The starting design is a 94-residue minibinder modelled against a NUDIX domain-containing protein from Halobacteria.

Target sequence: MTIEERTREEVDRRLARLKEEFGQFPVVEETAENDPEFFESGVEMVEEGWIGDAGAFVTDDDDRALLIRHESEPEKWGTPGGGHEPGERMAETARREVREETGVDVELTGVFRARRKTAVHADDPDRRFQMLTVWFDGDTREAEIDVGDDEIAEARWFAEPPDRVHDFLEARIVTWAERR

Starting design: MDEVRRLIEAVERRIERAERRRRKDPWRLRQLEAALRALRRLEAEGLDDEELRLKLRAIFKGLAQAFYDGFRIPGPRLRTVDDVIRVLDFGDRR

Structure prediction before any mutation:
Amino acid sequence: MTIEERTREEVDRRLARLKEEFGQFPVVEETAENDPEFFESGVEMVEEGWIGDAGAFVTDDDDRALLIRHESEPEKWGTPGGGHEPGERMAETARREVREETGVDVELTGVFRARRKTAVHADDPDRRFQMLTVWFDGDTREAEIDVGDDEIAEARWFAEPPDRVHDFLEARIVTWAERR
Amino acid sequence: MDEVRRLIEAVERRIERAERRRRKDPWRLRQLEAALRALRRLEAEGLDDEELRLKLRAIFKGLAQAFYDGFRIPGPRLRTVDDVIRVLDFGDRR
């Protein structure tokens, strides 16, 4: 099988498992052309068992939302999350990344968005591979933040929406804020 | 070509810092290494300013994605060499 076929089947398999466990959720499709060096680097990573990334929109008992901002783009708020590691289910990735970035242990309750991303070699459009991003919903009873990652500028609980969020989070913030 | 050399040095500094981090990010490290290979190729090719600018824009896109790590969504716009170096050097407080 080609790497495109293998990664498509792996993404399909993971999505099916998530739908069985958490119910239906929107899956967006995205295609991006990569410079050959970046593409070949991605192929090597996929061959080693990487498939994407995951994180969570986390609320506490007071329905506050746990958001973070990265040092590299500190003007926008996002959810905690990060890269999948070989051998993990996407839920395991999300729990690990939420804990690593914020110190919070999350109980996952659903998925609000997933993305199937197709990387395409800029010089050969027949060369492709797929990756999966999963944004979970979750909650926690223990709201103590402990940022232990030097690339996280801040993690904070929000009772009201912040001024700016990353595009993928805009709809989720609206839904969350409408319940208040 | 001076700008390509500045970028190479900035990427090299960032790779060294990434290797020292307690919490590794293997994906970002691989993308930084890919950027370094691409930049070194451009340095060797000796392209004119127009060709170089086009090639650098593709590399900037890859670097933005590597740095904006929140679920591998597109990162900040990196439009100039100085913008890229600022992001590469961000958080350098060892």

The binder's second helix lies along the target's Glu37, Phe38 and Met45, with arginines in and before this helix pairing with acidic target residues. From a binder loop, Phe71 reaches strands bearing the target's Asp53, Gly55 and Trp135. However plausible, all structures and binding effects here are computed, not measured.

## Mutant 1

What do Arg23Met, Ala35Gln, Arg41Ser and Phe90Tyr do to the starting design?

Prediction: The calculation strongly disfavors them. No reliable pose emerges, so the cause is uncertain, but serine cannot keep Arg41's salt bridge to target Glu37, and Met23 removes a positive charge beside target Glu100.

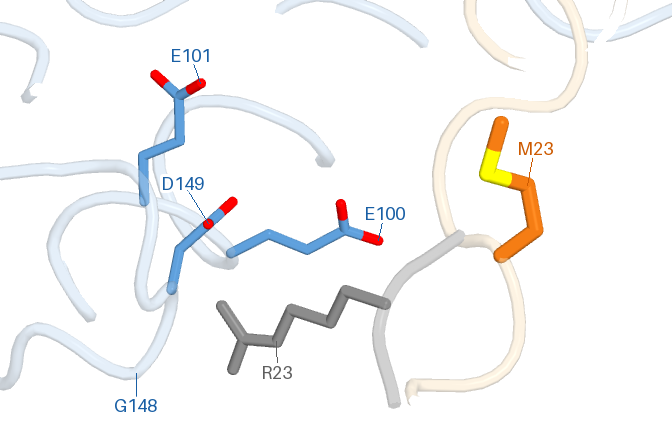
Arg23Met overlaid on the earlier pose, with the old side chain gray, the new one orange, and target Glu100, Glu101 and Asp149 blue. Here and below, any dashes link polar atoms that lie close in one sampled model; a bond that most other predictions lack is treated as absent in the text.

## Mutant 2

How does the binder fare with Ala34Lys, Ala35Met, Lys61Arg and Pro76Tyr?

Prediction: The predicted effect is strongly negative, and the binder cannot be placed with confidence. Both alanines originally sit against target Phe38, where longer side chains may crowd the second helix.

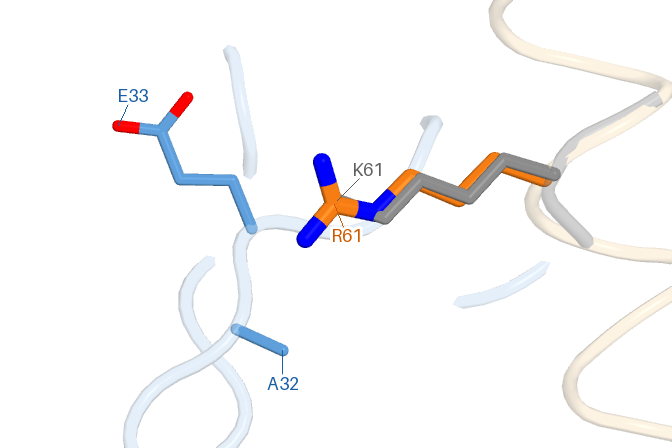
Lys61Arg overlaid on the earlier pose, beside target Ala32 and Glu33.

## Mutant 3

What follows from Arg30Phe and Ala34Arg, both in the second helix?

Prediction: They are predicted to destabilize the complex greatly. The new contacts are unresolved, but phenylalanine cannot reproduce Arg30's salt bridges to target Glu44 and Glu48. Arg34 may be too bulky, despite complementing target Glu37 in charge.

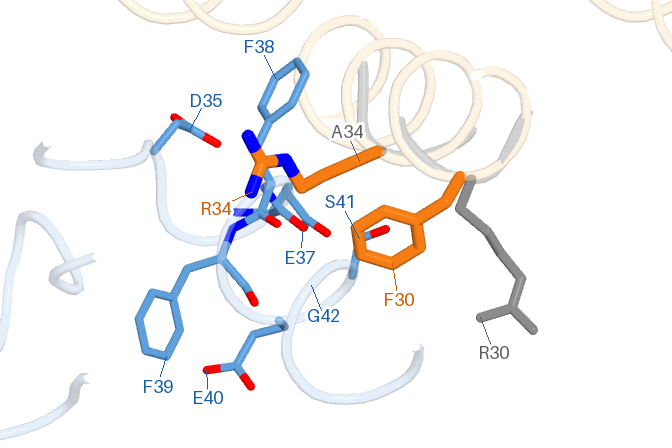
Arg30Phe and Ala34Arg overlaid on the earlier pose, near target Glu37, Phe38 and Ser41.

## Mutant 4

What happens with the loop substitutions Tyr68Glu and Pro76Asp?

Prediction: The predicted effect is about neutral, so neither is kept. Tyr68 only grazes target Ser72, whereas Glu68 forms salt bridges with target Arg115 and Lys117. Losses may offset this: Asp76 gives up proline's contact with target Glu73, and binder Phe71 loses its backbone hydrogen bond to target Asp53.

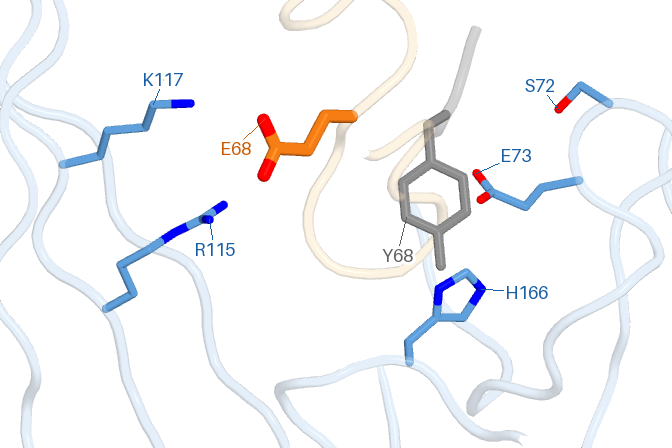
Tyr68Glu with target Ser72, Arg115 and Lys117.

## Mutant 5

How do Arg30Tyr, Ala34Arg, Arg41Lys and Lys61Ile affect the complex?

Prediction: This mutant is heavily disfavored by the calculation and yields no trustworthy pose. Like mutant 3, it removes Arg30's charge and enlarges Ala34, which suggests a shared cause without isolating either.

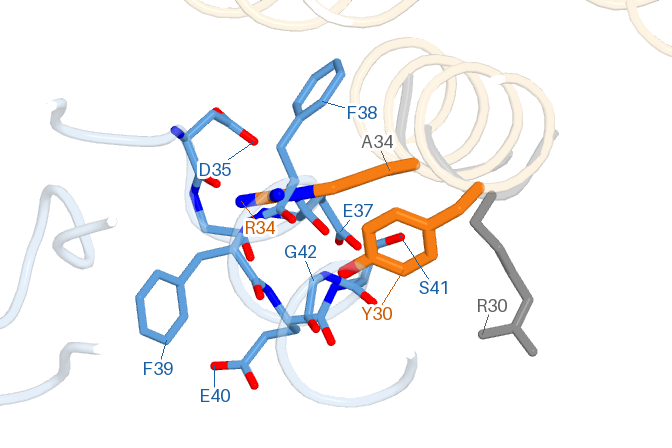
Arg30Tyr and Ala34Arg superimposed on the earlier pose, near target Glu37, Phe38 and Ser41.

## Mutant 6

What about Ala34Met with Tyr68Phe?

Prediction: A large destabilization is predicted, with the binder's placement uncertain. Since Tyr68 is replaced without net harm in mutant 4, the likelier cause is methionine crowding target Glu37 and Phe38, where alanine fits.

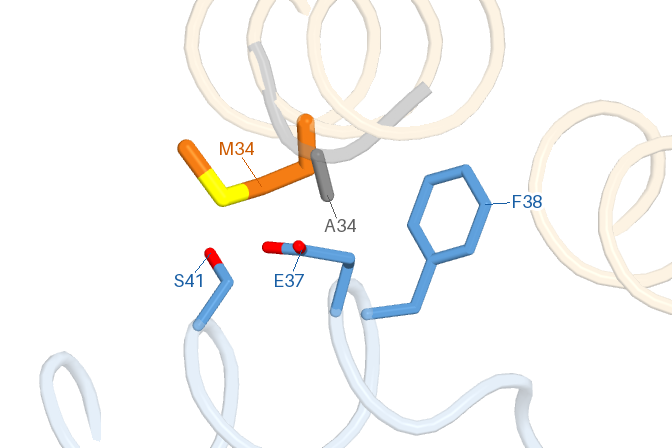
Ala34Met with target Glu37, Phe38 and Ser41.

## Mutant 7

What is the effect of Arg23Ala and Arg41Tyr?

Prediction: The predicted effect is sharply negative. Binder residue 23 trades contact with target Glu100 for Asp149, while Tyr41 loses the salt bridge to target Glu37. Binder Asp69 also approaches target Glu30, a like charge. Poorer charge matching may explain the result.

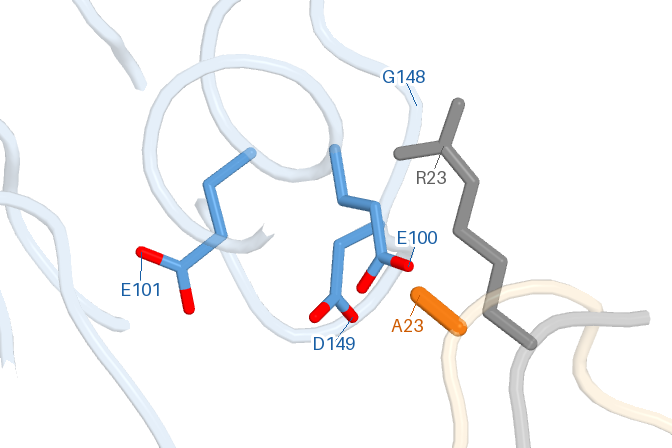
Arg23Ala with target Glu100 and Asp149.

## Mutant 8

How do Pro26Lys, Arg37Ala, Phe71Gly and Arg72Asp perform together?

Prediction: They are predicted to destabilize the complex severely. Glycine abandons Phe71's broad contact with the target strands, Ala37 loses the salt bridge to target Glu37, and Lys26 leaves target Trp50. Asp72 gains contact with target Trp135 and Phe168, apparently too little compensation.

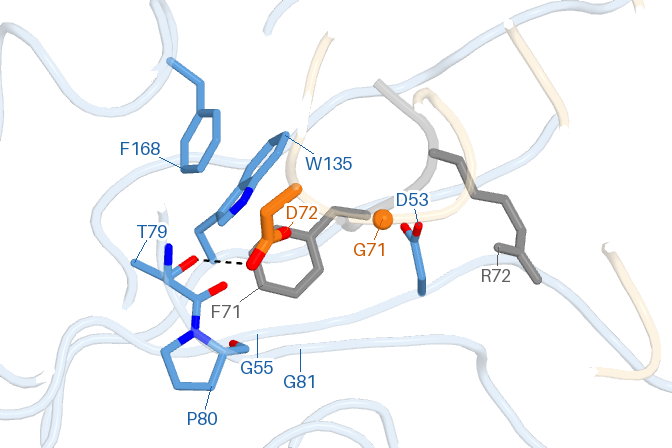
Phe71Gly and Arg72Asp with target Asp53, Trp135 and Phe168.

## Mutant 9

What comes of Arg41Met plus Phe71Lys?

Prediction: The calculation strongly disfavors the pair. Lys71 rests against target His70 instead of filling the site by Gly55 and Trp135, which probably prefers a nonpolar group. Met41 only brushes target Glu37, arginine's former salt-bridge partner.

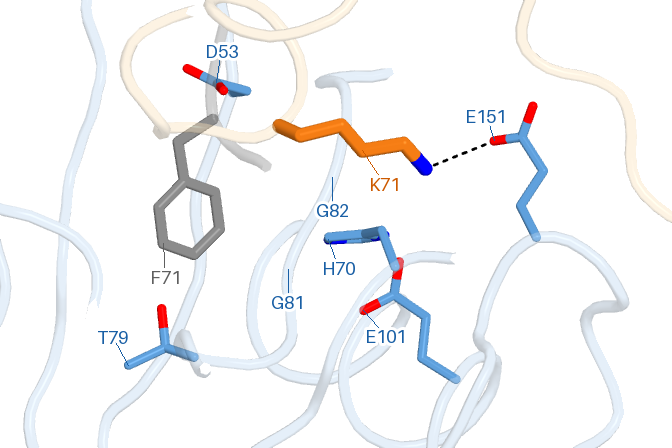
Phe71Lys with target Asp53, His70 and Gly81.

## Mutant 10

How does the complex respond to Arg41Glu and Pro76Leu?

Prediction: The predicted effect is large and negative. Glu41 puts a like charge beside target Glu37, probably turning attraction into repulsion. Leu76 also retains little of proline's contact with target Glu73.

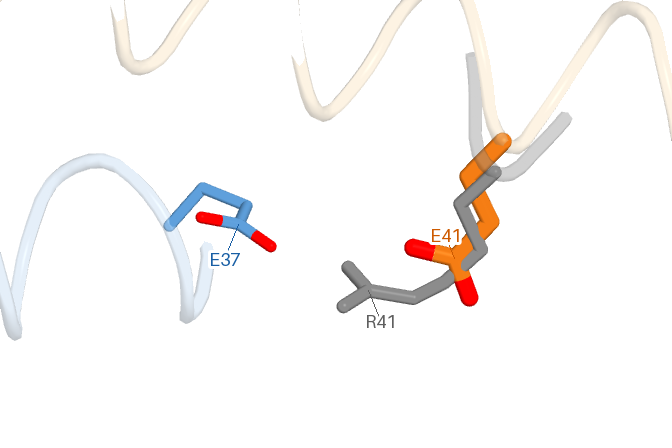
Arg41Glu beside target Glu37.

## Mutant 11

What do Ala35Phe and Asp69His do?

Prediction: They are strongly disfavored by the calculation. Phe35 contacts target Phe38, as alanine does, and His69 reaches target Lys117 and Met131, whereas Asp69 hardly engages. Binder Ile73 loses target His166, but the contacts do not clearly explain so large a penalty.

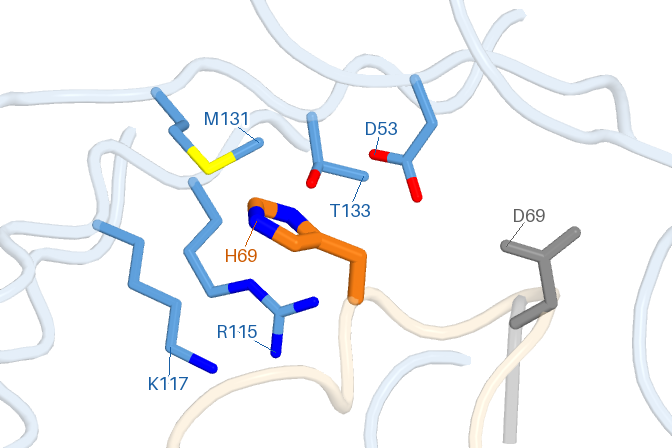
Asp69His near target Lys117 and Met131, with the old binder overlaid on the new pose.

## Mutant 12

Where do Trp27Val and Gly75Met lead?

Prediction: They are predicted to destabilize the complex. Valine keeps target Met45 and reaches Trp50, but loses Gly42 and Met131, suggesting that this patch suits tryptophan's broad ring. Met75 finds no lasting partner.

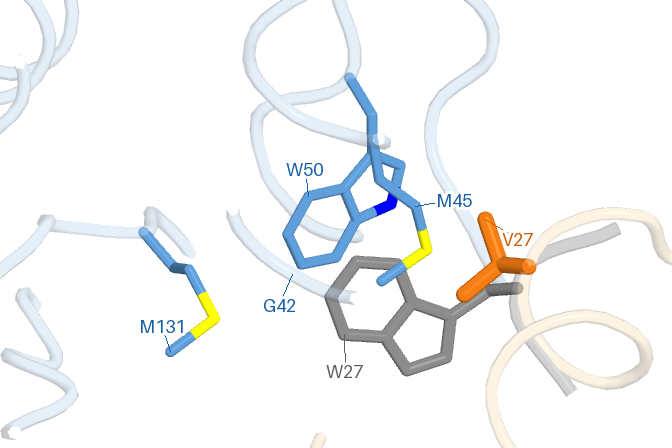
Trp27Val with target Gly42, Met45, Trp50 and Met131.

## Mutant 13

What happens with Ala58Met and Leu63Ile in the third helix?

Prediction: The pair is predicted to stabilize the complex and is carried forward as the best design so far. Ala58 has no consistent contact, whereas methionine reaches target Glu33, Asn34 and Asp35. Ile63, like leucine, merely skims target Phe38. Met58 is thus the likelier contributor, though it is not tested alone.

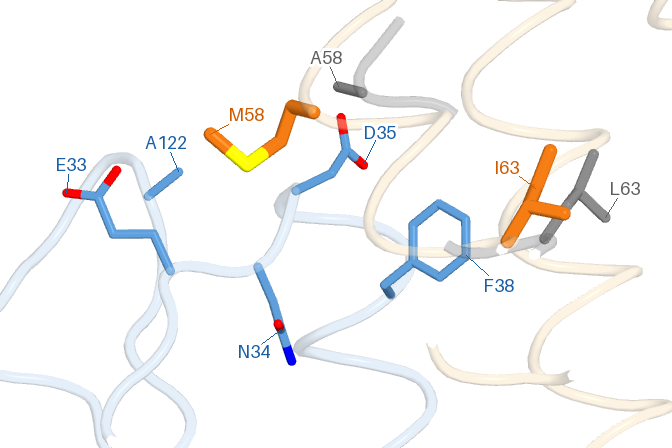
Ala58Met and Leu63Ile with target Glu33, Asn34, Asp35 and Phe38.

## Mutant 14

How do Arg21Pro and Ala38Leu change the best design so far?

Prediction: Their predicted effect is strongly negative. Proline forfeits Arg21's salt bridges to target Asp149, Asp150 and Glu151, plausibly the main cost. Leu38 keeps target Glu37 and adds Phe38, but may disturb its neighbors: binder Arg41 no longer lies snugly against target Glu37.

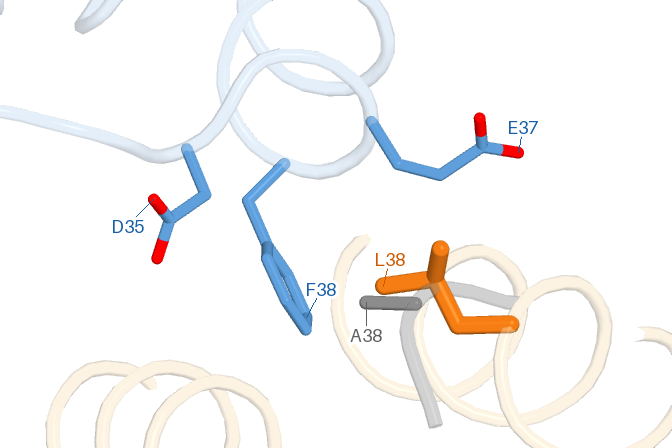
Ala38Leu with target Asp35, Glu37 and Phe38.

## Mutant 15

What results from Ala35Met with Lys61Tyr?

Prediction: The calculation heavily disfavors them. In the best design so far, Lys61 hydrogen-bonds to the backbone of target Glu33; tyrosine instead leans on target Ala32. Met35 still meets target Phe38, but surrounding contacts shift, perhaps because its bulk displaces the helix.

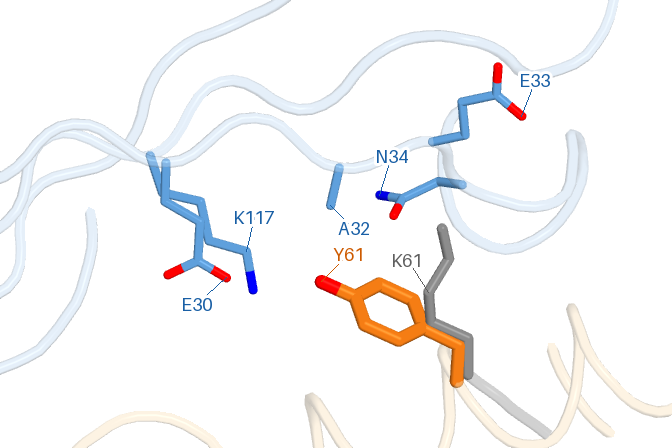
Lys61Tyr with target Ala32 and Glu33.

## Mutant 16

What do the loop substitutions Tyr68Glu, Gly70Pro, Phe71Ser and Arg72Gln do together?

Prediction: The predicted effect is positive, and all four are kept. Where Gly70 makes only glancing contact, Pro70 takes over much of Phe71's site, touching target Asp53, Ala54, Gly55, Gly81, Gly82, Thr133 and Trp135. Its backbone hydrogen-bonds to target Thr79 and Trp135, and its ring may stiffen the loop.

Ser71 now touches target Ile68 and hydrogen-bonds to target His70. Gln72, replacing a scarcely engaged arginine, meets target His70 and His166 and hydrogen-bonds to target Ser72. Glu68 takes over binder Asp69's salt bridges to target Arg115 and Lys117, though near the like-charged target Glu30. Refilling the site may explain why losing Phe71 is tolerated here, unlike in mutants 8 and 9, but no single substitution can be credited.

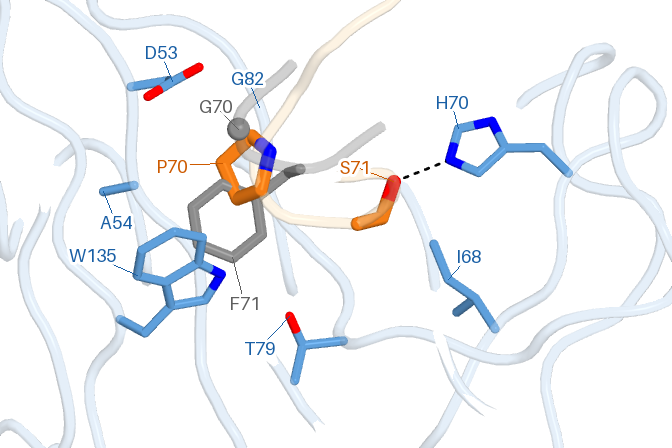
Gly70Pro and Phe71Ser with target Asp53, Ile68, His70, Thr79 and Trp135.

## What the predictions favor

The best design overall is mutant 16, which carries Ala58Met, Leu63Ile, Tyr68Glu, Gly70Pro, Phe71Ser and Arg72Gln. The calculation favors it over the start, and its interface is modelled confidently.

Final design: MDEVRRLIEAVERRIERAERRRRKDPWRLRQLEAALRALRRLEAEGLDDEELRLKLRMIFKGIAQAFEDPSQIPGPRLRTVDDVIRVLDFGDRR

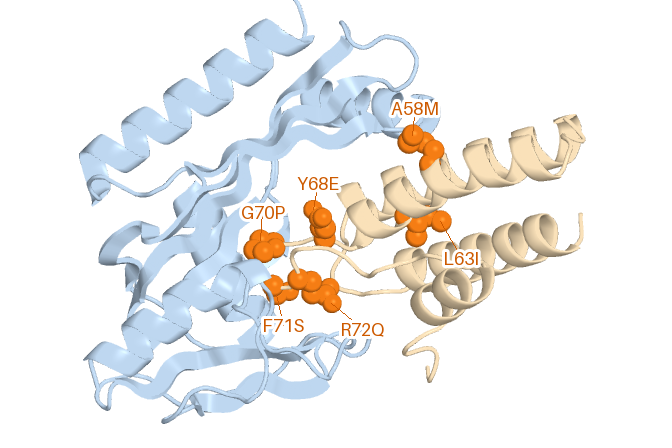
The final complex, with the target pale blue, the binder pale orange and side chains differing from the start as orange spheres.

The predictions favor positive charge facing this acidic target: binder Arg21 at target Asp149 to Glu151, Arg23 near target Glu100, Arg30 at target Glu44 and Glu48, and Arg37 and Arg41 at target Glu37. They also favor small side chains at binder positions 34, 35 and 38, a broad aromatic at 27, a long, flexible side chain at 58 and lysine at 61. The site beside target Trp135 appears to want a nonpolar ring, best supplied here by Pro70 with polar neighbors at 71 and 72.

Because substitutions come in groups, these preferences are inferences. They argue against removing or reversing those positive charges, adding bulk against target Phe38, or leaving the site by target Trp135 empty.